Side-chain replacements in a minibinder against a Halobacillus DUF3221 protein

The target is a DUF3221 domain-containing protein from Halobacillus.

Target sequence: MKRALFFFLMILIFTACHPGQGEGGLLSKKQVLTIKPDADYIEMKDGAVYTHGVDWIEEKDYTKGERVGIVEEGMANHLPVGAELYTTKEPSGVLIAEYSGDTKRYLVAMGE

Starting minibinder sequence: SPAALLAAYTEYFRQFLKDNGISLVIDENYPVDADPDEVVEEYAPGASPETRRRFKRVMRRFQQLQRRRAAAAQ

In silico complex, binder last:
Amino acid sequence: MKRALFFFLMILIFTACHPGQGEGGLLSKKQVLTIKPDADYIEMKDGAVYTHGVDWIEEKDYTKGERVGIVEEGMANHLPVGAELYTTKEPSGVLIAEYSGDTKRYLVAMGE
Amino acid sequence: SPAALLAAYTEYFRQFLKDNGISLVIDENYPVDADPDEVVEEYAPGASPETRRRFKRVMRRFQQLQRRRAAAAQ
Repeated sequence: MKRALFFFLMILIFTACHPGQGEGGLLSKKQVLTIKPDADYIEMKDGAVYTHGVDWIEEKDYTKGERVGIVEEGMANHLPVGAELYTTKEPSGVLIAEYSGDTKRYLVAMGE
Repeated sequence: SPAALLAAYTEYFRQFLKDNGISLVIDENYPVDADPDEVVEEYAPGASPETRRRFKRVMRRFQQLQRRRAAAAQ
């Protein structure tokens, strides 16, 4: 086997690392939990992960937008099944979760 | 949507800049053709080599998302 082909395959392996760090800098659930093992999270069906407890989003004014989902079994570790998930009318990475008259704000987990 | 994704990453980039004491002011319309190497040297000249590499990486992703939004608007 030619050595150039072997080096080329090694380069391809290098460039295919971290499948959880998808396009747009989105973090996977594994990456989020590696950074903060006790993160309060939502994993959406498209693989985007959102976390609660981000101070600066709590200080902003957001307008509740359209409903984009309902929490299903396995999607979240703190929110109950049946919680409703809304976008904001303002362009943002925030989801507003509602359950039993309470609301919580979740921010899409992003990285470098 | 591409606009929402860019908005989210813009806020992430602002937080990155704040966490690293970098005084650059950005929004979703920051010049997409700005050279990340030049921006890093202008705004983070005293930062460690690691911080400068991270800044360039974050800026390149930001610009990628700006281009994605622009493409979706056509």

All structures and binding changes described here are computed predictions, not measurements.

The first mutant changes glutamate 11 to proline in the binder's first helix, and the predicted effect is negative. Glu11 lies against the target's Trp56 and forms a salt bridge with its Lys60, whereas the mutant cannot be placed reliably on the target. Proline removes the charge and lacks the amide hydrogen that a helix uses for backbone hydrogen bonding, so either loss could contribute. The starting design stays.

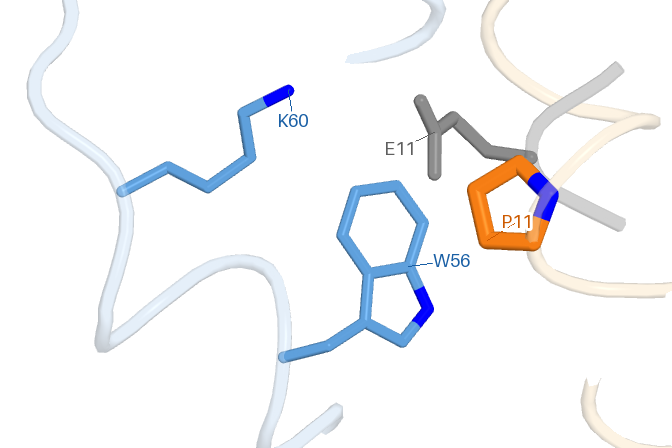
Glutamate 11 to proline, with the old side chain in gray, the new one in orange, and target residues Trp56 and Lys60 in blue. Dashes in these pictures mark polar contacts in a single prediction; the text follows the consensus of the predictions, so the two can differ.

Changing valine 58 to glutamine, in the third helix, puts the binder far ahead in the prediction. Both side chains touch Glu112, the target's last residue, and a polar amide plausibly suits this charged neighbor better than a branched hydrocarbon does. Contacts also change along the first helix. The binder's Tyr9 moves its hydrogen bond from the backbone of target Gly111 to that of Glu112, while the binder's Tyr12 leaves those residues and settles against target Trp56 and Leu107. The gain may owe as much to this rearrangement as to the local chemistry. Gln58 is carried forward.

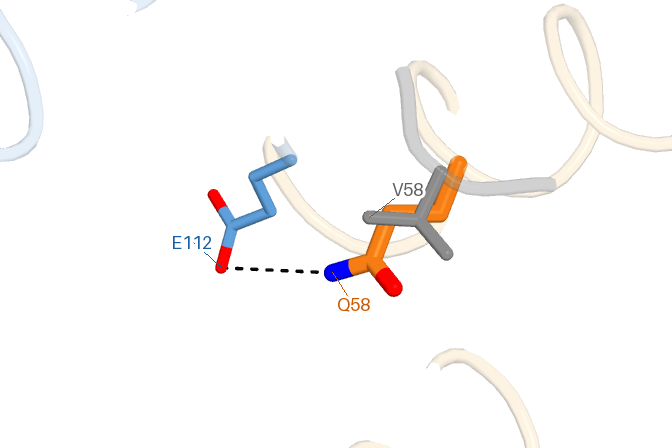
Valine 58 to glutamine, beside the target's Glu112.

In the same helix, arginine 57 to phenylalanine has a strongly negative predicted effect. Arg57 makes a salt bridge with target Glu112, and with phenylalanine no dependable binding arrangement emerges. A neutral ring cannot pair with a carboxylate, which suggests that the positive charge helps hold the end of the target chain. Arginine is retained.

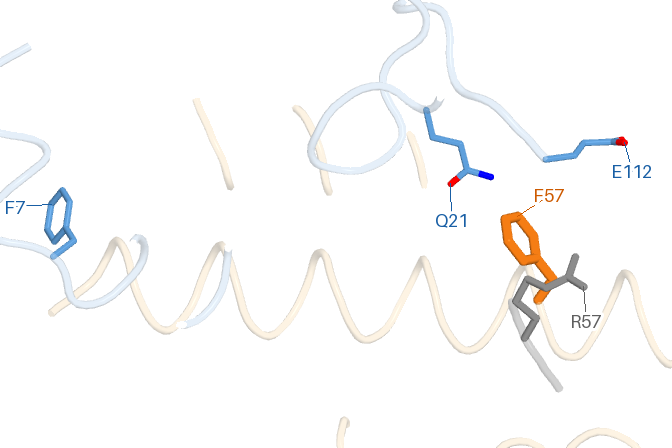
Arginine 57 to phenylalanine, with target residues Phe7, Gln21 and Glu112.

The replacement of arginine 14 to lysine, in the first helix, leaves the prediction essentially unchanged. Arg14 sits near the target's Lys60, which is also positive, while lysine makes no consistent contact with the target. Relieving this apparent repulsion seems to be worth little by itself, and Arg14 stays.

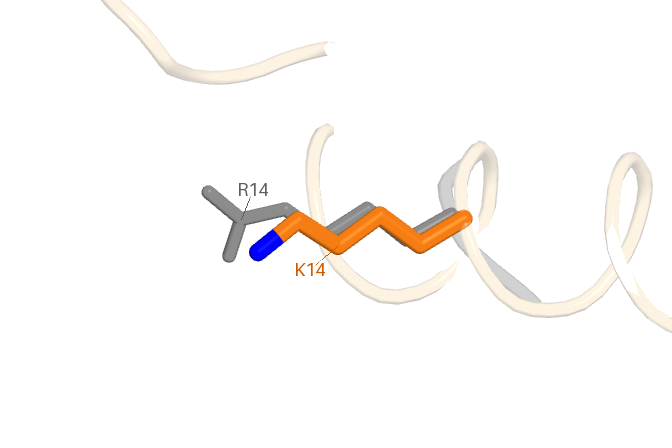
Arginine 14 to lysine, with no target residue near enough to be drawn.

With alanine 8 to glycine, also in the first helix, the mutant comes out far behind in the prediction. Ala8 only grazes the target's Gly93, Val108 and Met110, yet without its methyl group the binder's placement becomes uncertain. Such light contacts hardly explain so large a loss. Glycine may loosen the helix, or the methyl may fill a small space where the chains meet. The replacement is dropped.

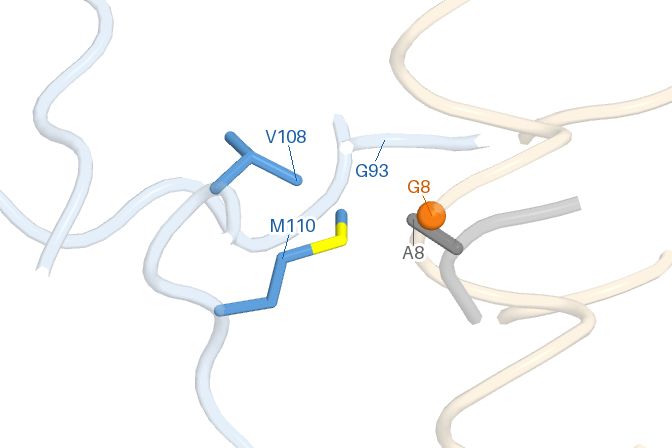
Alanine 8 to glycine, near the target's Gly93, Val108 and Met110.

One position earlier, the predicted effect of alanine 7 to threonine is strongly negative. Ala7 rests on Pro91 in a target loop, and the mutant has no well-defined position on the target. Threonine is larger, branches close to the backbone and favors helices less, so it may crowd the loop or disturb the helix that faces it. Ala7 remains.

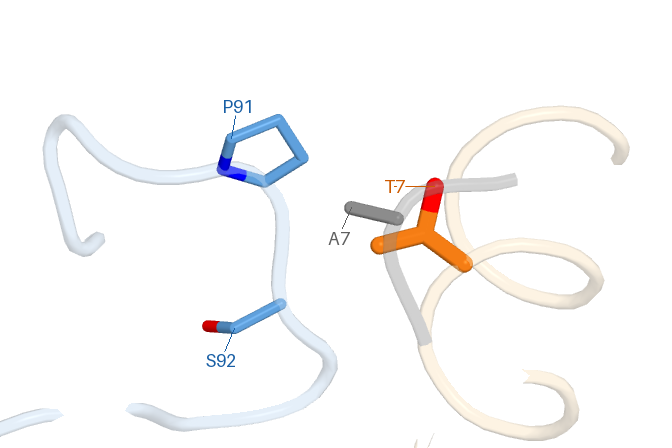
Alanine 7 to threonine, next to target residues Pro91 and Ser92.

The next mutant changes tyrosine 12 to phenylalanine in the first helix and falls far behind in the prediction. Tyr12 lies against target Trp56, Leu107 and Met110 and forms a hydrogen bond with the backbone of Val108. Phenylalanine keeps the ring but lacks the hydroxyl. The binder shifts, Phe12 ends up against target Gly111 and Glu112, and the binder's Gln15 loses touch with Trp56. The hydrogen bond probably helps set the position of the helix, a job that the ring alone does not do. The best design so far is unchanged.

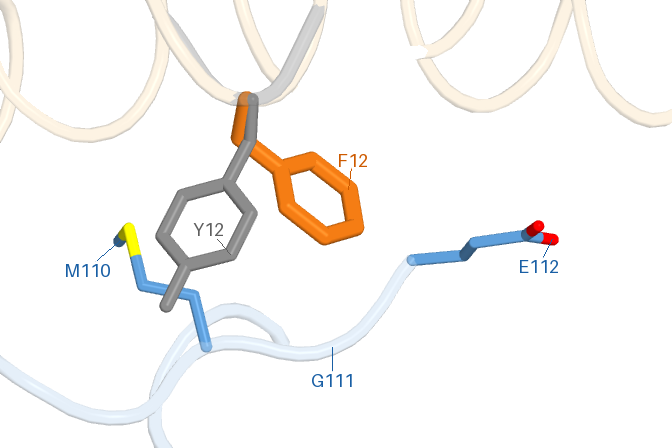
Tyrosine 12 to phenylalanine, with the earlier binder overlaid on the new pose, near target Met110, Gly111 and Glu112.

Near the start of the first helix, leucine 5 to phenylalanine has a negative predicted effect. Both residues touch the target's Leu26, so the contacts do not explain the difference. A flat, rigid ring may simply fit less well than the smaller aliphatic chain. Leucine is kept.

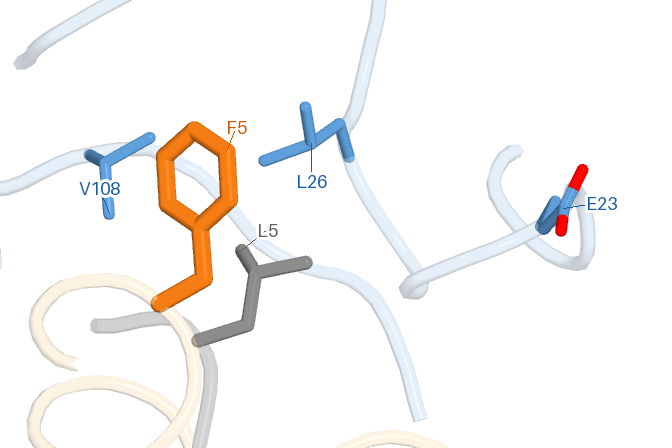
Leucine 5 to phenylalanine, with the target's Glu23, Leu26 and Val108.

At the same position, leucine 5 to asparagine comes out far behind in the prediction. The contact with target Leu26 disappears, and Asn5 only brushes Met110. The binder's Glu11 gains a hydrogen bond to target Tyr62 and a contact with Ser92, but its Tyr9 loses the bond to the Glu112 backbone and its Tyr12 leaves Trp56. Together, the two mutants suggest that position 5 prefers a hydrophobic side chain of moderate size, and Leu5 stays.

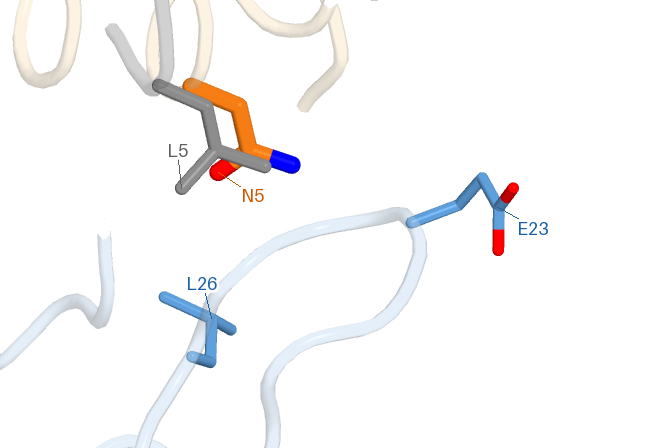
Leucine 5 to asparagine, with the target's Glu23 and Leu26.

Back in the third helix, the predicted effect of arginine 54 to histidine is strongly negative. Like Arg57, the binder's Arg54 forms a salt bridge with target Glu112, and again no reliable complex emerges without it. Histidine is shorter and mostly uncharged at neutral pH, so it probably supplies neither the reach nor the charge. It is not adopted.

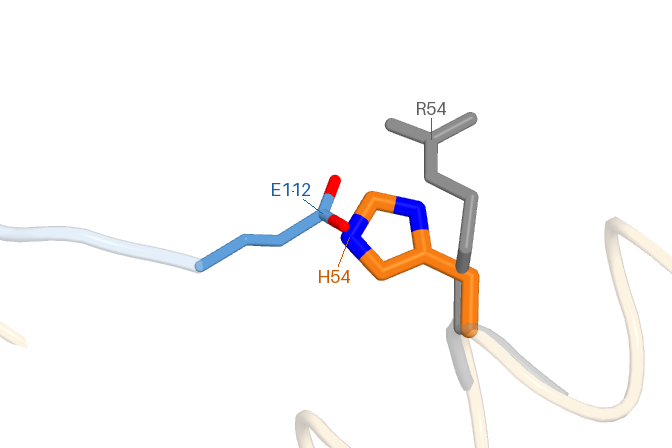
Arginine 54 to histidine, with the mutant overlaid on the earlier design's pose, beside target Glu112.

Changing glutamate 11 to methionine in the first helix has a positive predicted effect. The salt bridge with target Lys60 is lost, but Met11 lies against Trp56, Ile57 and Lys60. The binder shifts, and its Ala3 takes over from Ala7 against target Pro91. A flexible, nonpolar chain seems to suit this patch better than a carboxylate, since even lysine offers a stretch of hydrocarbon to lean on. The salt bridge is evidently dispensable, so the earlier loss with proline more likely reflects its shape or its effect on the helix. Met11 joins Gln58 in the best design so far.

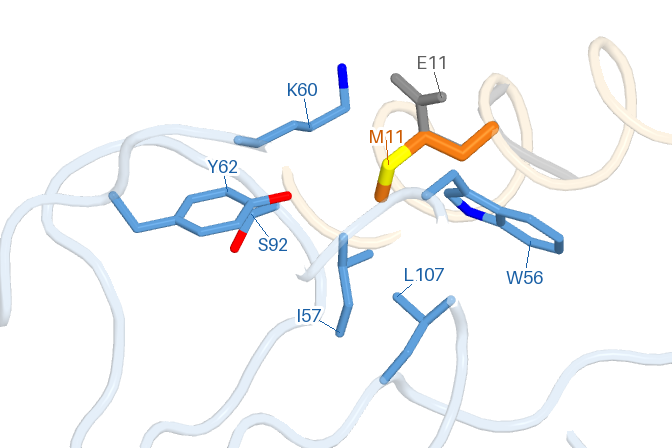
Glutamate 11 to methionine, with the earlier binder overlaid on the new pose, among target residues including Trp56, Ile57 and Lys60.

With glutamine 58 to arginine, the mutant comes out about level in the prediction. Arg58 keeps the contact with target Glu112 and adds a salt bridge to it, and the binder's Arg54 now presses against that residue too. However, the binder's Tyr9 loses its hydrogen bond to the Glu112 backbone. These changes may cancel, or a glutamate that already has arginine partners may gain little from another. Gln58 is retained.

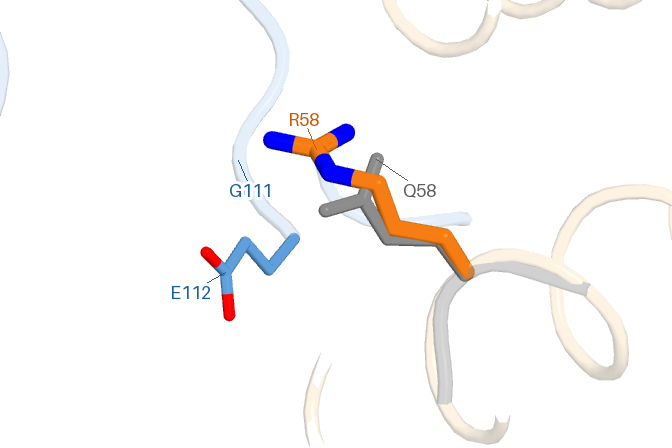
Glutamine 58 to arginine, beside target residues Gly111 and Glu112.

A turn farther along the third helix, arginine 61 to tyrosine leaves the binder far behind in the prediction. Arg61 touches target Gly25 and Glu112 and forms hydrogen bonds with the backbone of Gly111 and Glu112. Tyr61 instead lies against target Gly24 and bonds to its backbone. The binder's first helix also responds: Leu5 gains contact with target Leu26, Ala7 replaces Ala3 at Pro91, Met11 trades Lys60 for Ser92, and Arg14 is no longer close to Lys60. The new contacts apparently cannot make up for releasing the target's tail, and Arg61 stays.

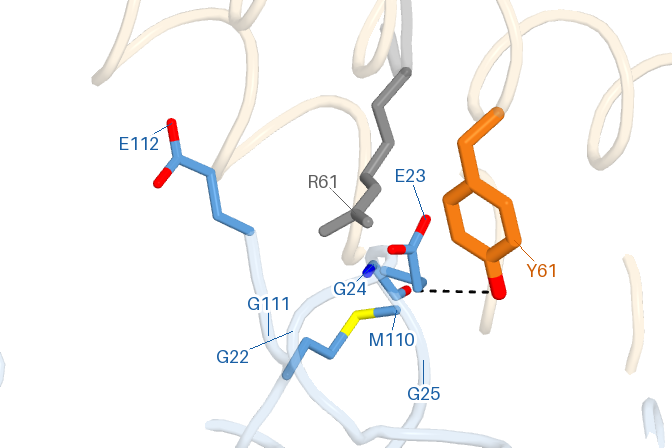
Arginine 61 to tyrosine, with the target segments Gly22 to Gly25 and Met110 to Glu112.

The mutant carrying tyrosine 12 to glutamine comes out ahead in the prediction. Gln12 gives up the ring's contacts with target Trp56 and Leu107, stays against Met110, and bonds to the backbone of Met110 in place of Val108. The binder shifts, and its Ala8 forms a backbone-to-backbone hydrogen bond with target Ser92. Its Arg14 leaves the vicinity of Lys60 to lie against target Trp56, with a hydrogen bond involving the backbone, while its Gln15 loses contact with that tryptophan. Unlike phenylalanine, glutamine preserves a polar link to the target backbone, and its smaller size may let the helix approach more closely. Gln12 is carried forward with Met11 and Gln58.

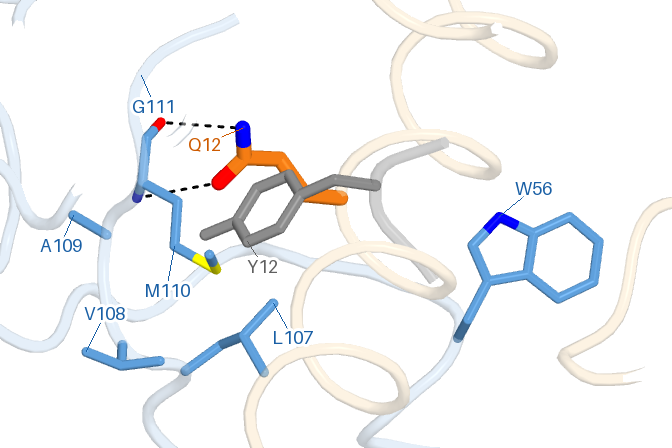
Tyrosine 12 to glutamine, with the target's Trp56 and the stretch from Leu107 to Gly111.

Repeated on this background, glutamine 58 to arginine has a negative predicted effect. Arg58 again keeps the contact with target Glu112 and adds a salt bridge, but now the binder's Lys18 loses its contact with target Trp56. That loss may account for the result. In neither setting does the added ion pair bring a net gain, so glutamine remains.

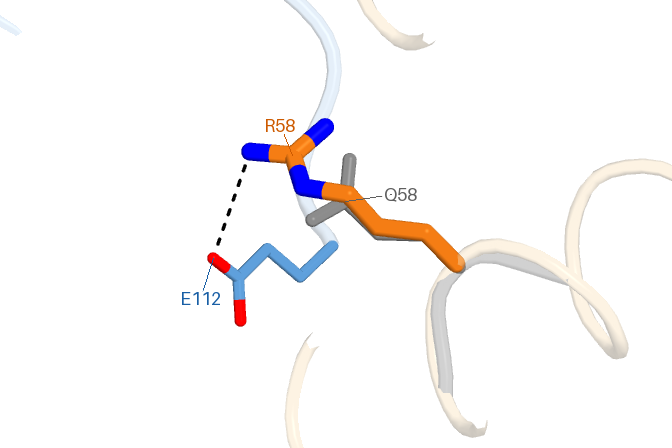
Glutamine 58 to arginine, with the earlier binder overlaid on the new pose, next to target Glu112.

For alanine 7 to arginine in the first helix, the predicted effect is strongly negative. Ala7 now rests against target Ser92, and the mutant cannot be positioned with any certainty. Arginine is comfortable in helices, so the simplest explanation covering both it and threonine is a lack of room beside the target loop. Alanine is kept.

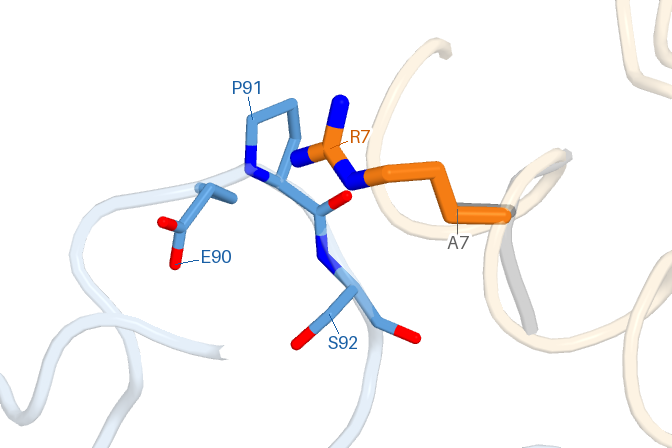
Alanine 7 to arginine, with the mutant overlaid on the earlier design's pose, near target Glu90, Pro91 and Ser92.

Changing glutamine 12 to lysine puts the mutant far behind in the prediction. Lys12 runs along target Met110, Gly111 and Glu112, but it lacks glutamine's hydrogen bond to the Met110 backbone and forms no salt bridge in exchange. As with phenylalanine, touching the tail seems a poor substitute for bonding to the backbone. Gln12 stays.

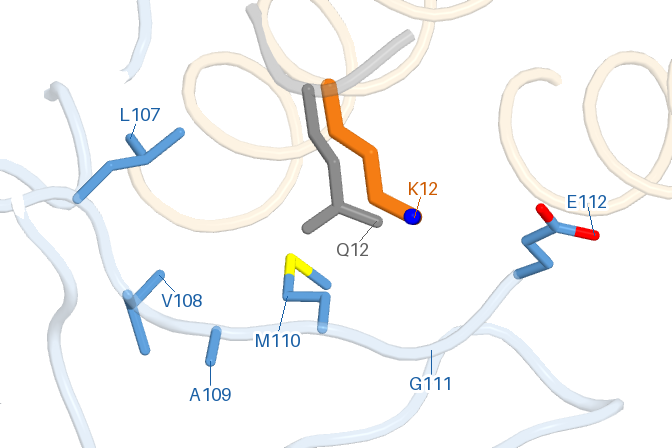
Glutamine 12 to lysine, alongside target residues Leu107 to Glu112.

The best design overall combines glutamate 11 to methionine, tyrosine 12 to glutamine and valine 58 to glutamine. It comes out far ahead of the starting design in the prediction, and its interface is modelled with confidence.

Final sequence: SPAALLAAYTMQFRQFLKDNGISLVIDENYPVDADPDEVVEEYAPGASPETRRRFKRQMRRFQQLQRRRAAAAQ

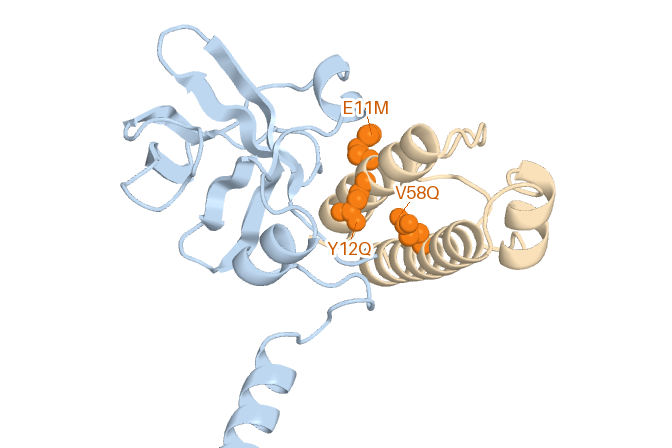
The whole final complex, with the target in pale blue, the binder in pale orange, and the side chains that differ from the start as orange spheres.

Against this target, the predictions favor a first helix with small residues facing the loop at Pro91 and Ser92. Alanine suits binder positions 7 and 8, leucine suits position 5, and a flexible hydrophobic side chain at position 11 covers target Trp56, Ile57 and Lys60. Position 12 does best with a neutral side chain that hydrogen-bonds to the target backbone, with glutamine preferred to tyrosine. In the final model, the binder's Tyr9 also meets target Met110, and its Arg14, Gln15 and Lys18 engage the patch around Asp55 and Trp56, although no mutant isolates the value of these contacts.

On the third helix, the predictions favor arginines at positions 54 and 57 and a neutral, polar glutamine at 58, all gathered around target Glu112. Arginine is also preferred to tyrosine at 61, although it is not among the final design's main contacts. The predictions argue against proline at 11, glycine at 8, larger residues at 7, an aromatic or polar residue at 5, side chains at 12 that give up the backbone bond, and ring-bearing replacements for these third-helix arginines. They also give no reason to pursue salt bridges for their own sake: the one at position 11 is profitably traded for nonpolar contact, and adding one at 58 brings no gain.